# Shaping an antibody against a bacterial virulence factor domain

The starting design is an antibody Fv set against the helices and neighbouring strands of a bacterial virulence factor domain-containing protein.

Starting design: VH: EVQLQQSGAELVKAGASVKLSCPASGLTFIIQVSHWVKQRPEQGLEWIGRIYVGYGDTKFDPKFQGKATITADTSSNTAYLQLSSLTSEDTAVYYCARRLIPFIAYWGQGTTLTVSS VL: DIQMTQSSSSFSVSLGDRVTITCKATEDVRNWLAWYQQKPGSAPRLLISGASNLVTGVPSRFSGSGSGKDYTLSITSLQTEDVATYYCQQHNIRSTTFGGGTKLEIK

Target: MSEYQIMRWREIPSMVIARKGETTIKVMLESRFQEAIDEAAMRLGAIDADAYTSGWNRDPWVEADDSPDVLASRITQELEEDLSVEKLEALLNNIGEK

Backbone model:
């Protein structure tokens, strides 16, 4: 079985990591996701090294049948489709509410 | 500890090309943007361009389009700057730099390039 | 295409002075601005991020302020080790631009 996890800064995804045995594949999302992370960090004032680093997190591993390269590409595409420009802007507008 | 250990000084003839390297160590597996900056003797800092490591997307200051090429090797965590058709105007110190935060935070020691006629 | 202008290329200063260095952008940079210190023979050092955030390990006599197009770096009670060249820089993921630098020189 392959498995994957999503790396995020706060709620914003950045990279998909997929693995099987000793094979590990990492696929980065489009640059607009890093742009959103940068904007989020600026809005939260999380722009010193300690504050920024604490924003990174990893989802739990999820099992799947595909090979790691197919799995990483598929999950990346799903994330990019689900998180449109409009949805990322909505996410940014709500960041810091708590 | 993050370290950017740039390749050693270069003396190269006008008209040739050069490729400078900047291996990084101490970086986590977080996505990185690698920058290159030029500084001629007793002059200011000039941004050359950057590469979005892993994704491979590059961007250059218009002044360096056609002069500079930026690449990266994710397996060795190394960024490269290639300069073509060298002239005396290319004699400078070249810095590689990386961001961890939305700002450049880590700088290499610089590589001195001297272009001879 | 954002340009960054530091109005003075050099200042003559005395130890203990309050020094203010200015940086002006051609467009609103929304506090996406950093300040760097560079000493001869060394790489630049990040002092201030996000216009006003003092980087850990940088002495508290340094501070940054400003908004929109106009930003300042202030040094209170200038020390010998503060004699250097200071650059502002606007940042975004698409491009970045440095100011021309301001060199501090002892009178």
């Amino acid at each position: 079985m392959s498995e994957y996890q999503i790396m995020r800064w706060r709620e914003i995804p950045s990279m998909v990591i997929a693995r099987k045995g000793e094979t590990t594949i990492k696929v980065m999302l489009e640059s607009r996701f890093q742009e959103a992370i940068d904007e989020a960090a600026m809005r939260l004032g999380a722009i010193d090294a300690d504050a920024y680093t604490s924003g990174w997190n990893r989802d739990p591993w999820v099992e799947a049948d595909d090979s790691p390269d197919v799995l990483a590409s598929r999950i990346t595409q799903e994330l990019e489709e689900d998180l449109s420009v409009e949805k990322l802007e909505a996410l940014l507008n709500n960041i810091g509410e708590k | 500890e993050v370290q950017l250990q740039q390749s050693g000084a270069e003396l190269v003839k006008a008209g040739a090309s050069v490729k400078l390297s900047c291996p990084a160590s101490g970086l986590t597996f977080i996505i990185q943007v690698s920058h290159w900056v030029k500084q001629r003797p007793e002059q200011g800092l000039e941004w050359i361009g950057r590469i979005y490591v892993g994704y491979g997307d590059t961007k250059f200051d218009p002044k360096f389009q056609g002069k500079a090429t930026i690449t990266a090797d994710t397996s060795s965590n190394t960024a490269y700057l290639q300069l073509s058709s060298l002239t005396s105007e290319d004699t400078a110190v070249y810095y590689c730099a990386r961001r961890l935060i939305p700002f450049i935070a880590y700088w290499g020691q610089g590589t001195t390039l001297t272009v001879s006629s | 295409d954002i340009q960054m202008t530091q109005s003075s290329s050099s200042f003559s200063v005395s130890l203990g002075d309050r020094v203010t260095i200015t940086c002006k952008a051609t467009e609103d940079v929304r506090n996406w601005l950093a300040w760097y210190q560079q000493k001869p023979g060394s790489a630049p050092r990040l002092l201030i991020s996000g216009a006003s955030n003092l980087v850990t390990g940088v002495p508290s006599r340094f501070s940054g302020s400003g908004s929109g197009k106009d930003y300042t770096l202030s040094i209170t009670s200038l020390q010998t080790e503060d004699v250097a060249t200071y650059y502002c820089q606007q940042h975004n993921i698409r491009s970045t631009t440095f100011g021309g630098g301001t060199k501090l020189e002892i009178k």

Numbering is sequential along each chain. Antibody residues are labelled heavy or light; all others are the target's. Heavy CDR3 lies across Asp38, Met42, Ile47, Ala49 and target Tyr52, while light CDR1 reaches Glu39.

All structures and binding effects here come from computation, not experiment. Each candidate is built on and compared with the reference, the best design so far.

## Candidate 1

Heavy Tyr52 touches Ser31 and Gln34, heavy Arg99 pairs with Asp38, and heavy Ile101 and light Asn53 meet Ile47. Does heavy Y52F/R99I/I101L with light N53H reduce affinity?

Prediction: Yes, it reduces it sharply. No reliable pose emerges, so blaming the lost charge pair is conjecture.

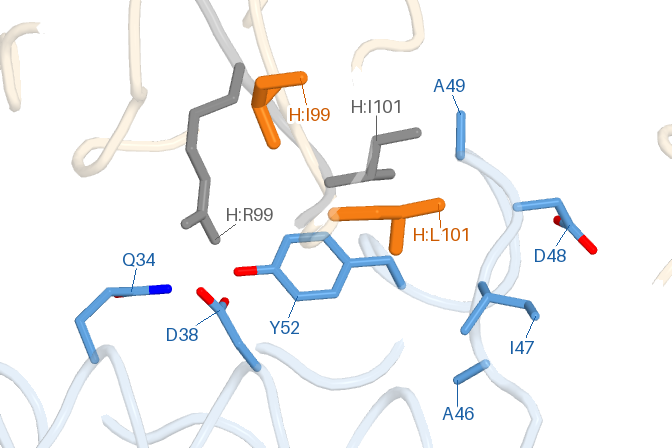
Heavy I101L/R99I near Asp38 and Ile47, with old side chains gray, new ones orange and target residues blue. In every panel, a dashed line is a polar contact in that particular model; a bond that most other predictions lack is treated as absent in the text.

## Candidate 2

Heavy Phe29 grazes Met7, heavy Leu100 meets Ala49, heavy Pro102 meets Asp38, and light Ile93 meets Glu35. Up, down or flat: how does heavy F29G/L100M/P102S with light I93G affect binding?

Prediction: Far down. The antibody cannot be placed confidently; adding glycines and removing proline may loosen its loops.

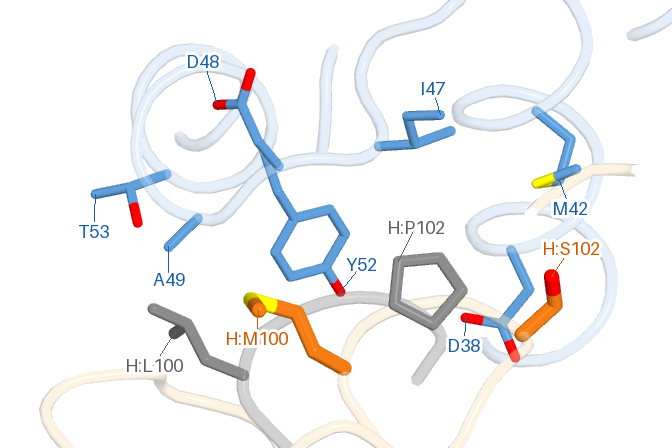
Heavy P102S/L100M near Asp38 and Ala49.

## Candidate 3

Heavy Ile30 touches Trp56, heavy Ile101 touches Ile47 and target Tyr52, and heavy Phe103 touches Met42; heavy Val53 has no partner. Does heavy I30F/V53R/I101P/F103L hurt binding?

Prediction: Yes, it hurts. The pose shifts, heavy Phe30 moves to Met28, and heavy Pro101 loses Ile47, suggesting poorer hydrophobic fit.

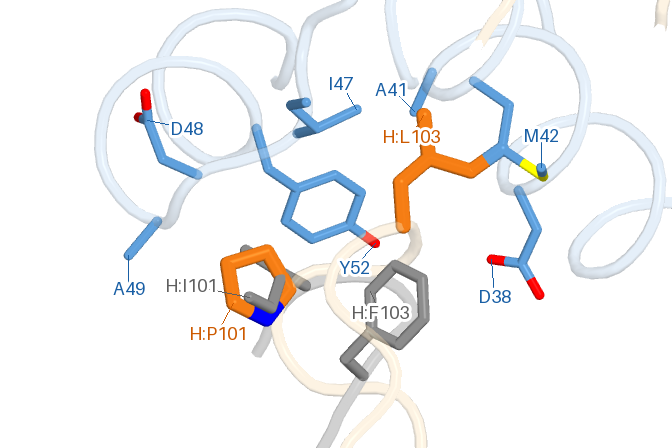
Heavy I101P/F103L near Met42, Ile47 and target Tyr52.

## Candidate 4

Heavy Phe103 rests on Met42; heavy Phe29, heavy Ile31 and light Ser49 only graze the target. Does heavy F29D/I31V/F103D with light S49A reduce affinity?

Prediction: Yes, it reduces it. Heavy Asp103 gains a backbone hydrogen bond with Ile47, but the shifted pose loses salt bridges to Asp38 and Glu39, probably a poor trade.

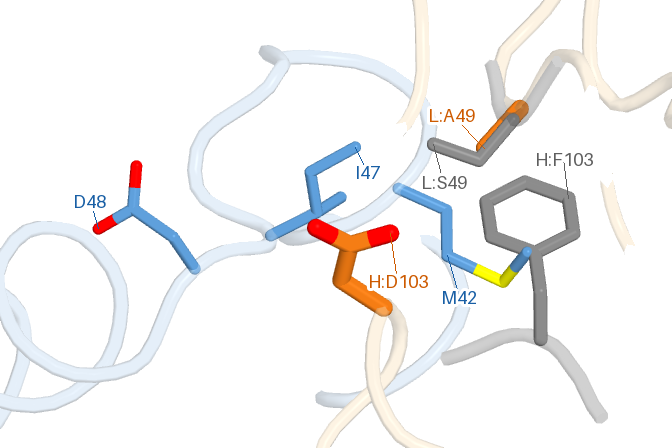
Heavy F103D and light S49A near Met42 and Ile47, with the old binder overlaid on the new pose.

## Candidate 5

Heavy Ile101 contacts Ile47, light Arg30 pairs with Glu39, and heavy Phe29 and heavy Gly54 skim the surface. Does heavy F29Y/G54Q/I101V with light R30K leave binding up, down or flat?

Prediction: Far down. Without a dependable pose, the cause is unclear.

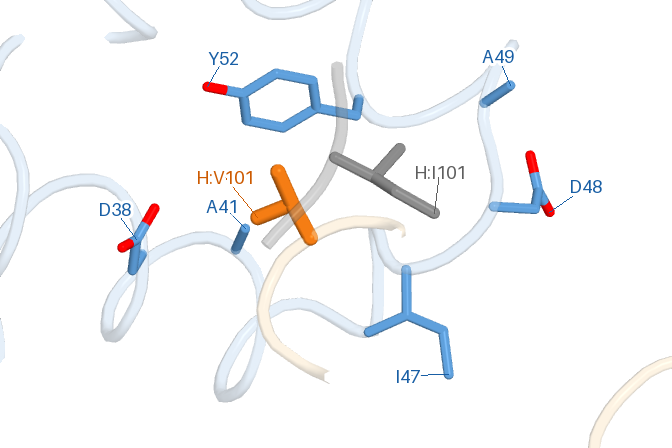
Heavy I101V near Ile47 and target Tyr52.

## Candidate 6

Heavy Ile101 contacts Ile47 and target Tyr52, and heavy Pro102 contacts Asp38; heavy Asp57 and light His91 lack partners. Does heavy D57K/I101L/P102R with light H91S hurt binding?

Prediction: No, it helps, and this becomes the reference. In a shifted pose, heavy Arg102 forms a salt bridge with Asp38 and hydrogen-bonds to the Glu35 backbone, while heavy Leu101 adds Ala41. Positive charge plausibly suits this acidic helix, though no mutation is tested alone.

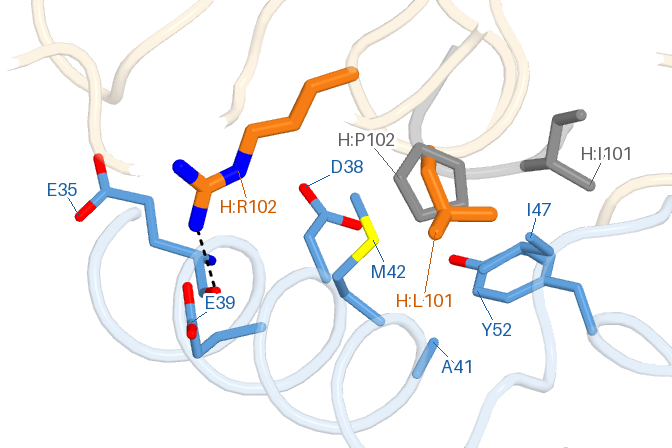
Heavy I101L/P102R near Glu35, Asp38 and Ala41.

## Candidate 7

Heavy Tyr55 covers Met15 and Met28; light Asn53 touches Ile47. Does heavy Y55D with light N53M reduce affinity?

Prediction: Yes, it reduces it. Light Met53 keeps Ile47, but heavy Asp55 loses Met15 and heavy Phe103 loses Met42. A short, charged side chain probably covers methionines poorly.

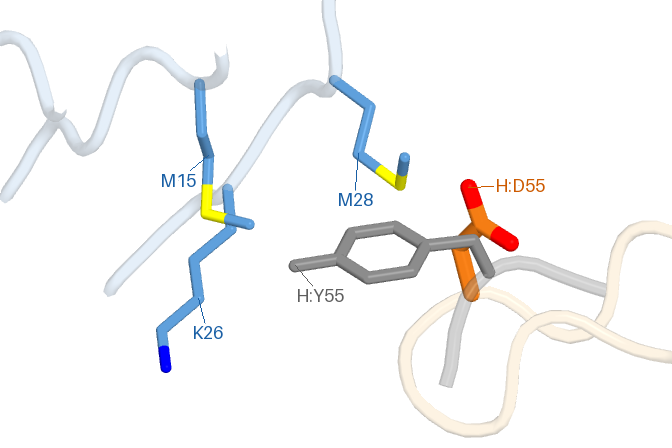
Heavy Y55D near Met15, Lys26 and Met28.

## Candidate 8

Heavy Leu101 and light Asn53 share Ile47; heavy Phe103 and light Trp32 share Met42. Up, down or flat: how does heavy L101I/F103Y with light W32Y/N53I affect binding?

Prediction: Far down. No trustworthy pose results; this hydrophobic patch may be sensitive to side-chain shape.

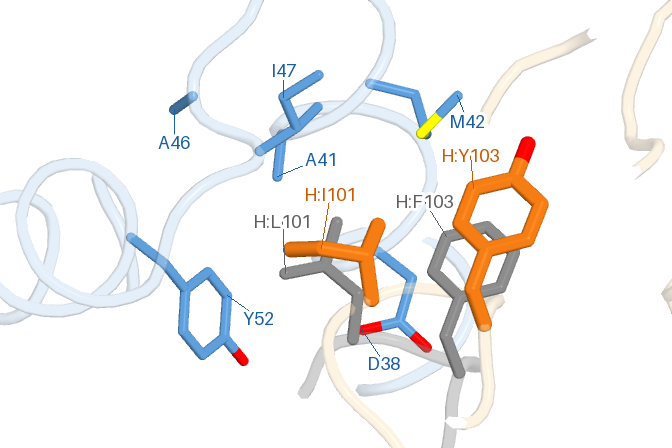
Heavy L101I/F103Y near Met42 and Ile47.

## Candidate 9

Heavy Tyr52 touches Met28, heavy Leu100 and heavy Leu101 press against target Tyr52, and heavy Tyr106 grazes Ala49. Does heavy Y52F/L100S/L101H/Y106N hurt binding?

Prediction: Yes, badly. Placement is uncertain, but exchanging both leucines for polar residues likely sacrifices hydrophobic packing.

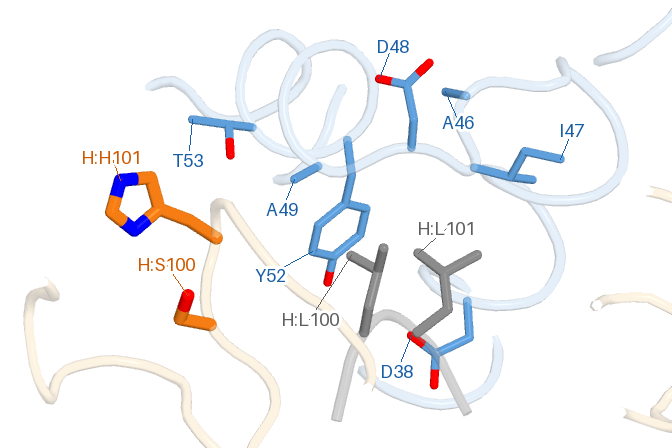
Heavy L101H/L100S overlaid on the earlier pose, near Ile47, Ala49 and target Tyr52.

## Candidate 10

Heavy Ile30 contacts Met7 and Trp56; heavy Tyr55 contacts Met15 and Met28. Does heavy I30P/Y55F reduce affinity?

Prediction: No, it raises it, giving a new reference. Both positions keep their partners, and heavy Phe55 adds Lys26 and Val27. Dropping the hydroxyl may seat the ring better against the strands, and proline may stiffen heavy CDR1; either could explain the gain.

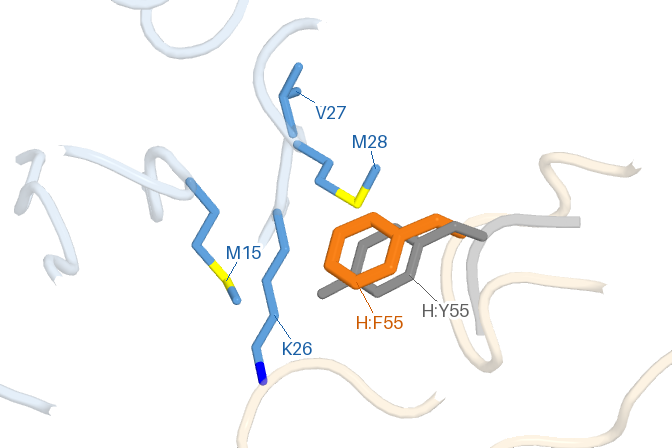
Heavy Y55F near Met15, Lys26, Val27 and Met28.

## Candidate 11

Heavy Thr28 grazes Thr53, heavy Ile31 meets Trp56, heavy Leu101 meets Ile47, and light Arg30 pairs with Glu39. Does heavy T28N/I31Y/L101V with light R30S leave binding up, down or flat?

Prediction: Down. Heavy Tyr31 adds Gln34 and heavy Val101 adds Asp38, but Glu39 loses its salt bridge and its hydrogen bond to light Trp32, which may matter more.

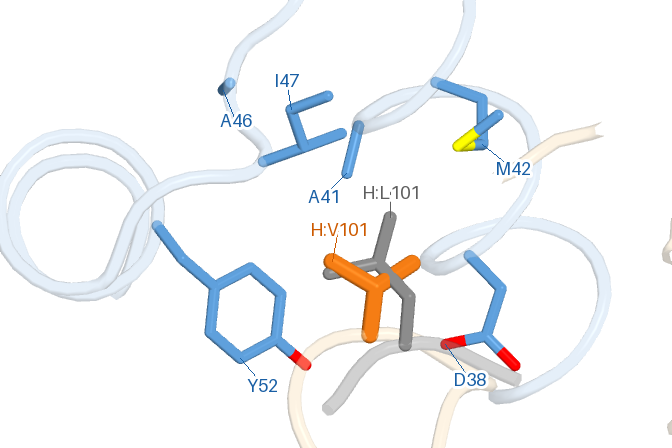
Heavy L101V near Asp38, Ala41 and Ile47.

## Candidate 12

Heavy Phe55 covers the strands, heavy Arg102 pairs with Asp38, heavy Arg99 grazes it, and light Ile93 has no partner. Does heavy F55Y/R99P/R102H with light I93V hurt binding?

Prediction: Yes, severely. Heavy Tyr55 moves to Glu30, and heavy His102 hydrogen-bonds to Asp38 without a salt bridge. Lost strand packing and lost charge probably both contribute.

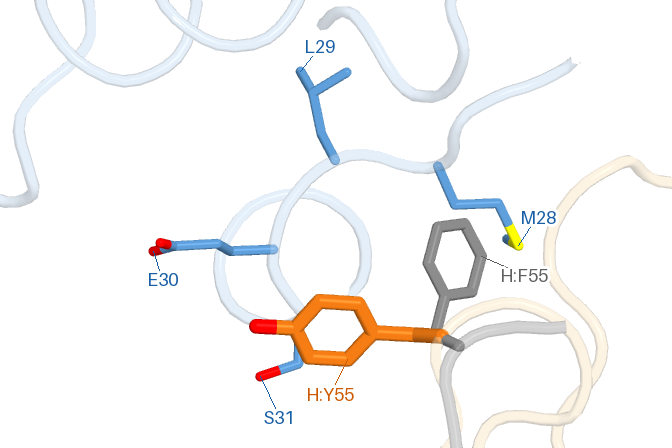
Heavy F55Y near Met28 and Glu30, with the old binder overlaid on the new pose.

## Candidate 13

Heavy Lys57 grazes Met28, heavy Leu101 contacts Ala41, Ile47 and target Tyr52, and heavy Arg102 and light Trp32 engage Asp38. Does heavy K57R/L101N/R102Y with light W32Y reduce affinity?

Prediction: Yes, it reduces it. Heavy Arg57 hydrogen-bonds to the target backbone and heavy Asn101 to Asp38, apparently too little to replace leucine's packing and arginine's salt bridge.

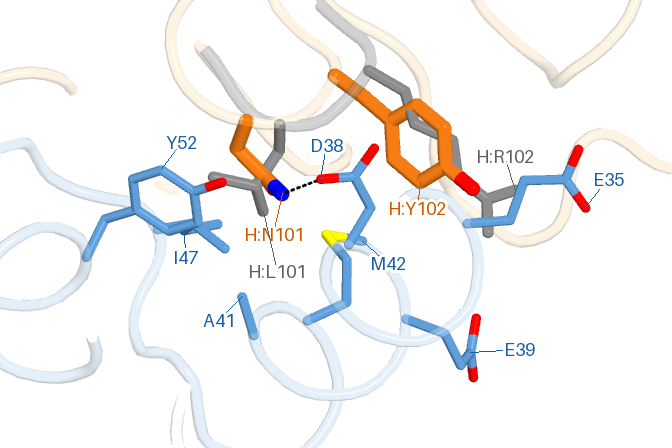
Heavy L101N/R102Y near Asp38, Ala41 and Ile47.

## Candidate 14

Heavy Pro30 touches Trp56, heavy Phe55 covers the strands, heavy Leu100 meets Ala49, and light Gly50 skims Met42. Up, down or flat: how does heavy P30L/F55M/L100I with light G50Y affect binding?

Prediction: Far down. No convincing pose appears, so crowding by the new tyrosine is only a guess.

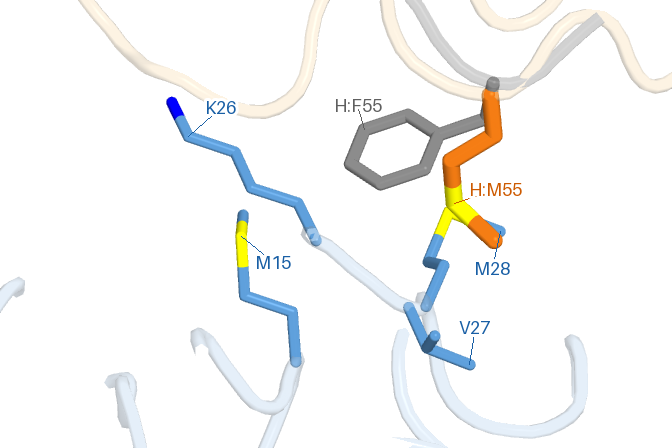
Heavy F55M overlaid on the earlier pose, near Met15 and Met28.

## Candidate 15

Heavy Phe29 and heavy Leu100 share Ala49 and target Tyr52, heavy Lys57 grazes Met28, and heavy Arg102 pairs with Asp38. Does heavy F29I/K57A/L100I/R102Y hurt binding?

Prediction: Yes, greatly. Neither new isoleucine reaches target Tyr52, and heavy Tyr102 turns to Met42, likely weakening both hydrophobic and charged anchors.

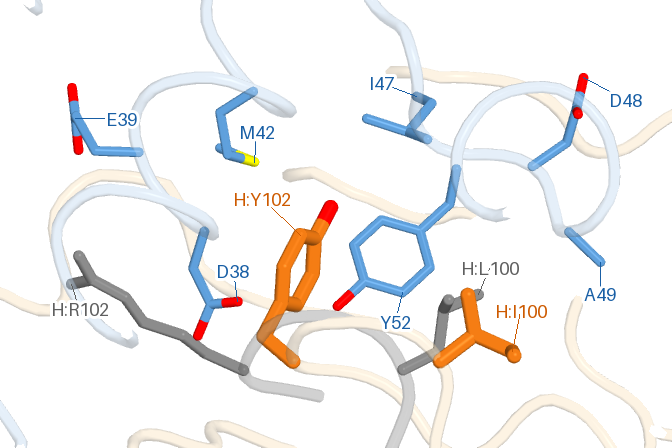
Heavy R102Y/L100I near Asp38, Met42 and Ala49.

## Candidate 16

Heavy Phe29 contacts Ala49, heavy Tyr52 contacts Met28, heavy Arg102 pairs with Asp38, and light Ile93 lacks a partner. Does heavy F29Q/Y52K/R102Y with light I93F reduce affinity?

Prediction: Yes, sharply. Heavy Gln29 hydrogen-bonds to Thr53 and light Phe93 lies along the acidic helix, yet these gains seemingly cannot offset losing the Asp38 salt bridge.

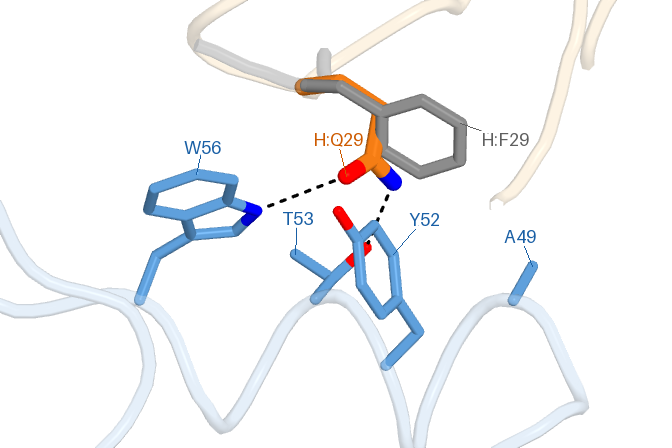
Heavy F29Q near target Tyr52 and Thr53.

## Candidate 17

Heavy Phe29 contacts Ala49 and target Tyr52, heavy Arg99 grazes Gln34 and Asp38, and heavy Gly54 and light Ile93 lack partners. Does heavy F29L/G54D/R99A with light I93P leave binding up, down or flat?

Prediction: Up, making this the reference. Heavy Asp54 forms a salt bridge with Lys26, heavy Leu29 contacts target Tyr52 and Thr53, and light Pro93 meets Glu35. Together these may outweigh the lost hydrogen bonds to Glu35 and Glu39.

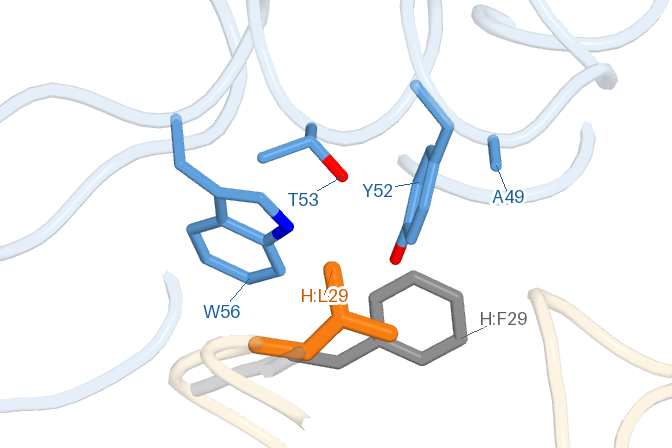
Heavy F29L near target Tyr52 and Thr53.

## What the target wants

Candidate 17 is the best overall, predicted to bind far better than the start. It carries heavy F29L/I30P/G54D/Y55F/D57K/R99A/I101L/P102R and light H91S/I93P.

Final design: VH: EVQLQQSGAELVKAGASVKLSCPASGLTLPIQVSHWVKQRPEQGLEWIGRIYVDFGKTKFDPKFQGKATITADTSSNTAYLQLSSLTSEDTAVYYCARALLRFIAYWGQGTTLTVSS VL: DIQMTQSSSSFSVSLGDRVTITCKATEDVRNWLAWYQQKPGSAPRLLISGASNLVTGVPSRFSGSGSGKDYTLSITSLQTEDVATYYCQQSNPRSTTFGGGTKLEIK

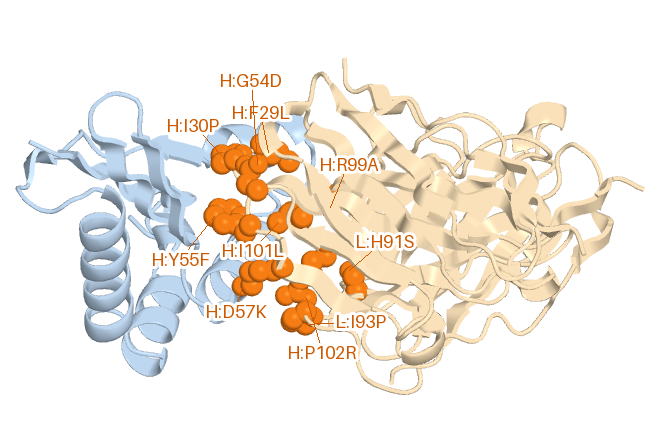
The final complex, with the target pale blue, the antibody pale orange and changed side chains as orange spheres.

The predictions favor complementary charges: heavy Arg102 against Asp38, light Arg30 against Glu39, and heavy Asp54 against Lys26. They also favor hydrophobic cover, with heavy Leu100, heavy Leu101, heavy Phe103 and light Trp32 spanning Met42, Ile47 and target Tyr52. On the strands, they prefer heavy Phe55 over Met15 and Met28, with nonpolar heavy Pro30 and heavy Ile31 against Trp56.

They argue against replacing either arginine, reshaping the heavy CDR3 leucines, or trading hydrophobic packing for polar contacts. Because mutations always come in groups here, each single-position preference remains an inference.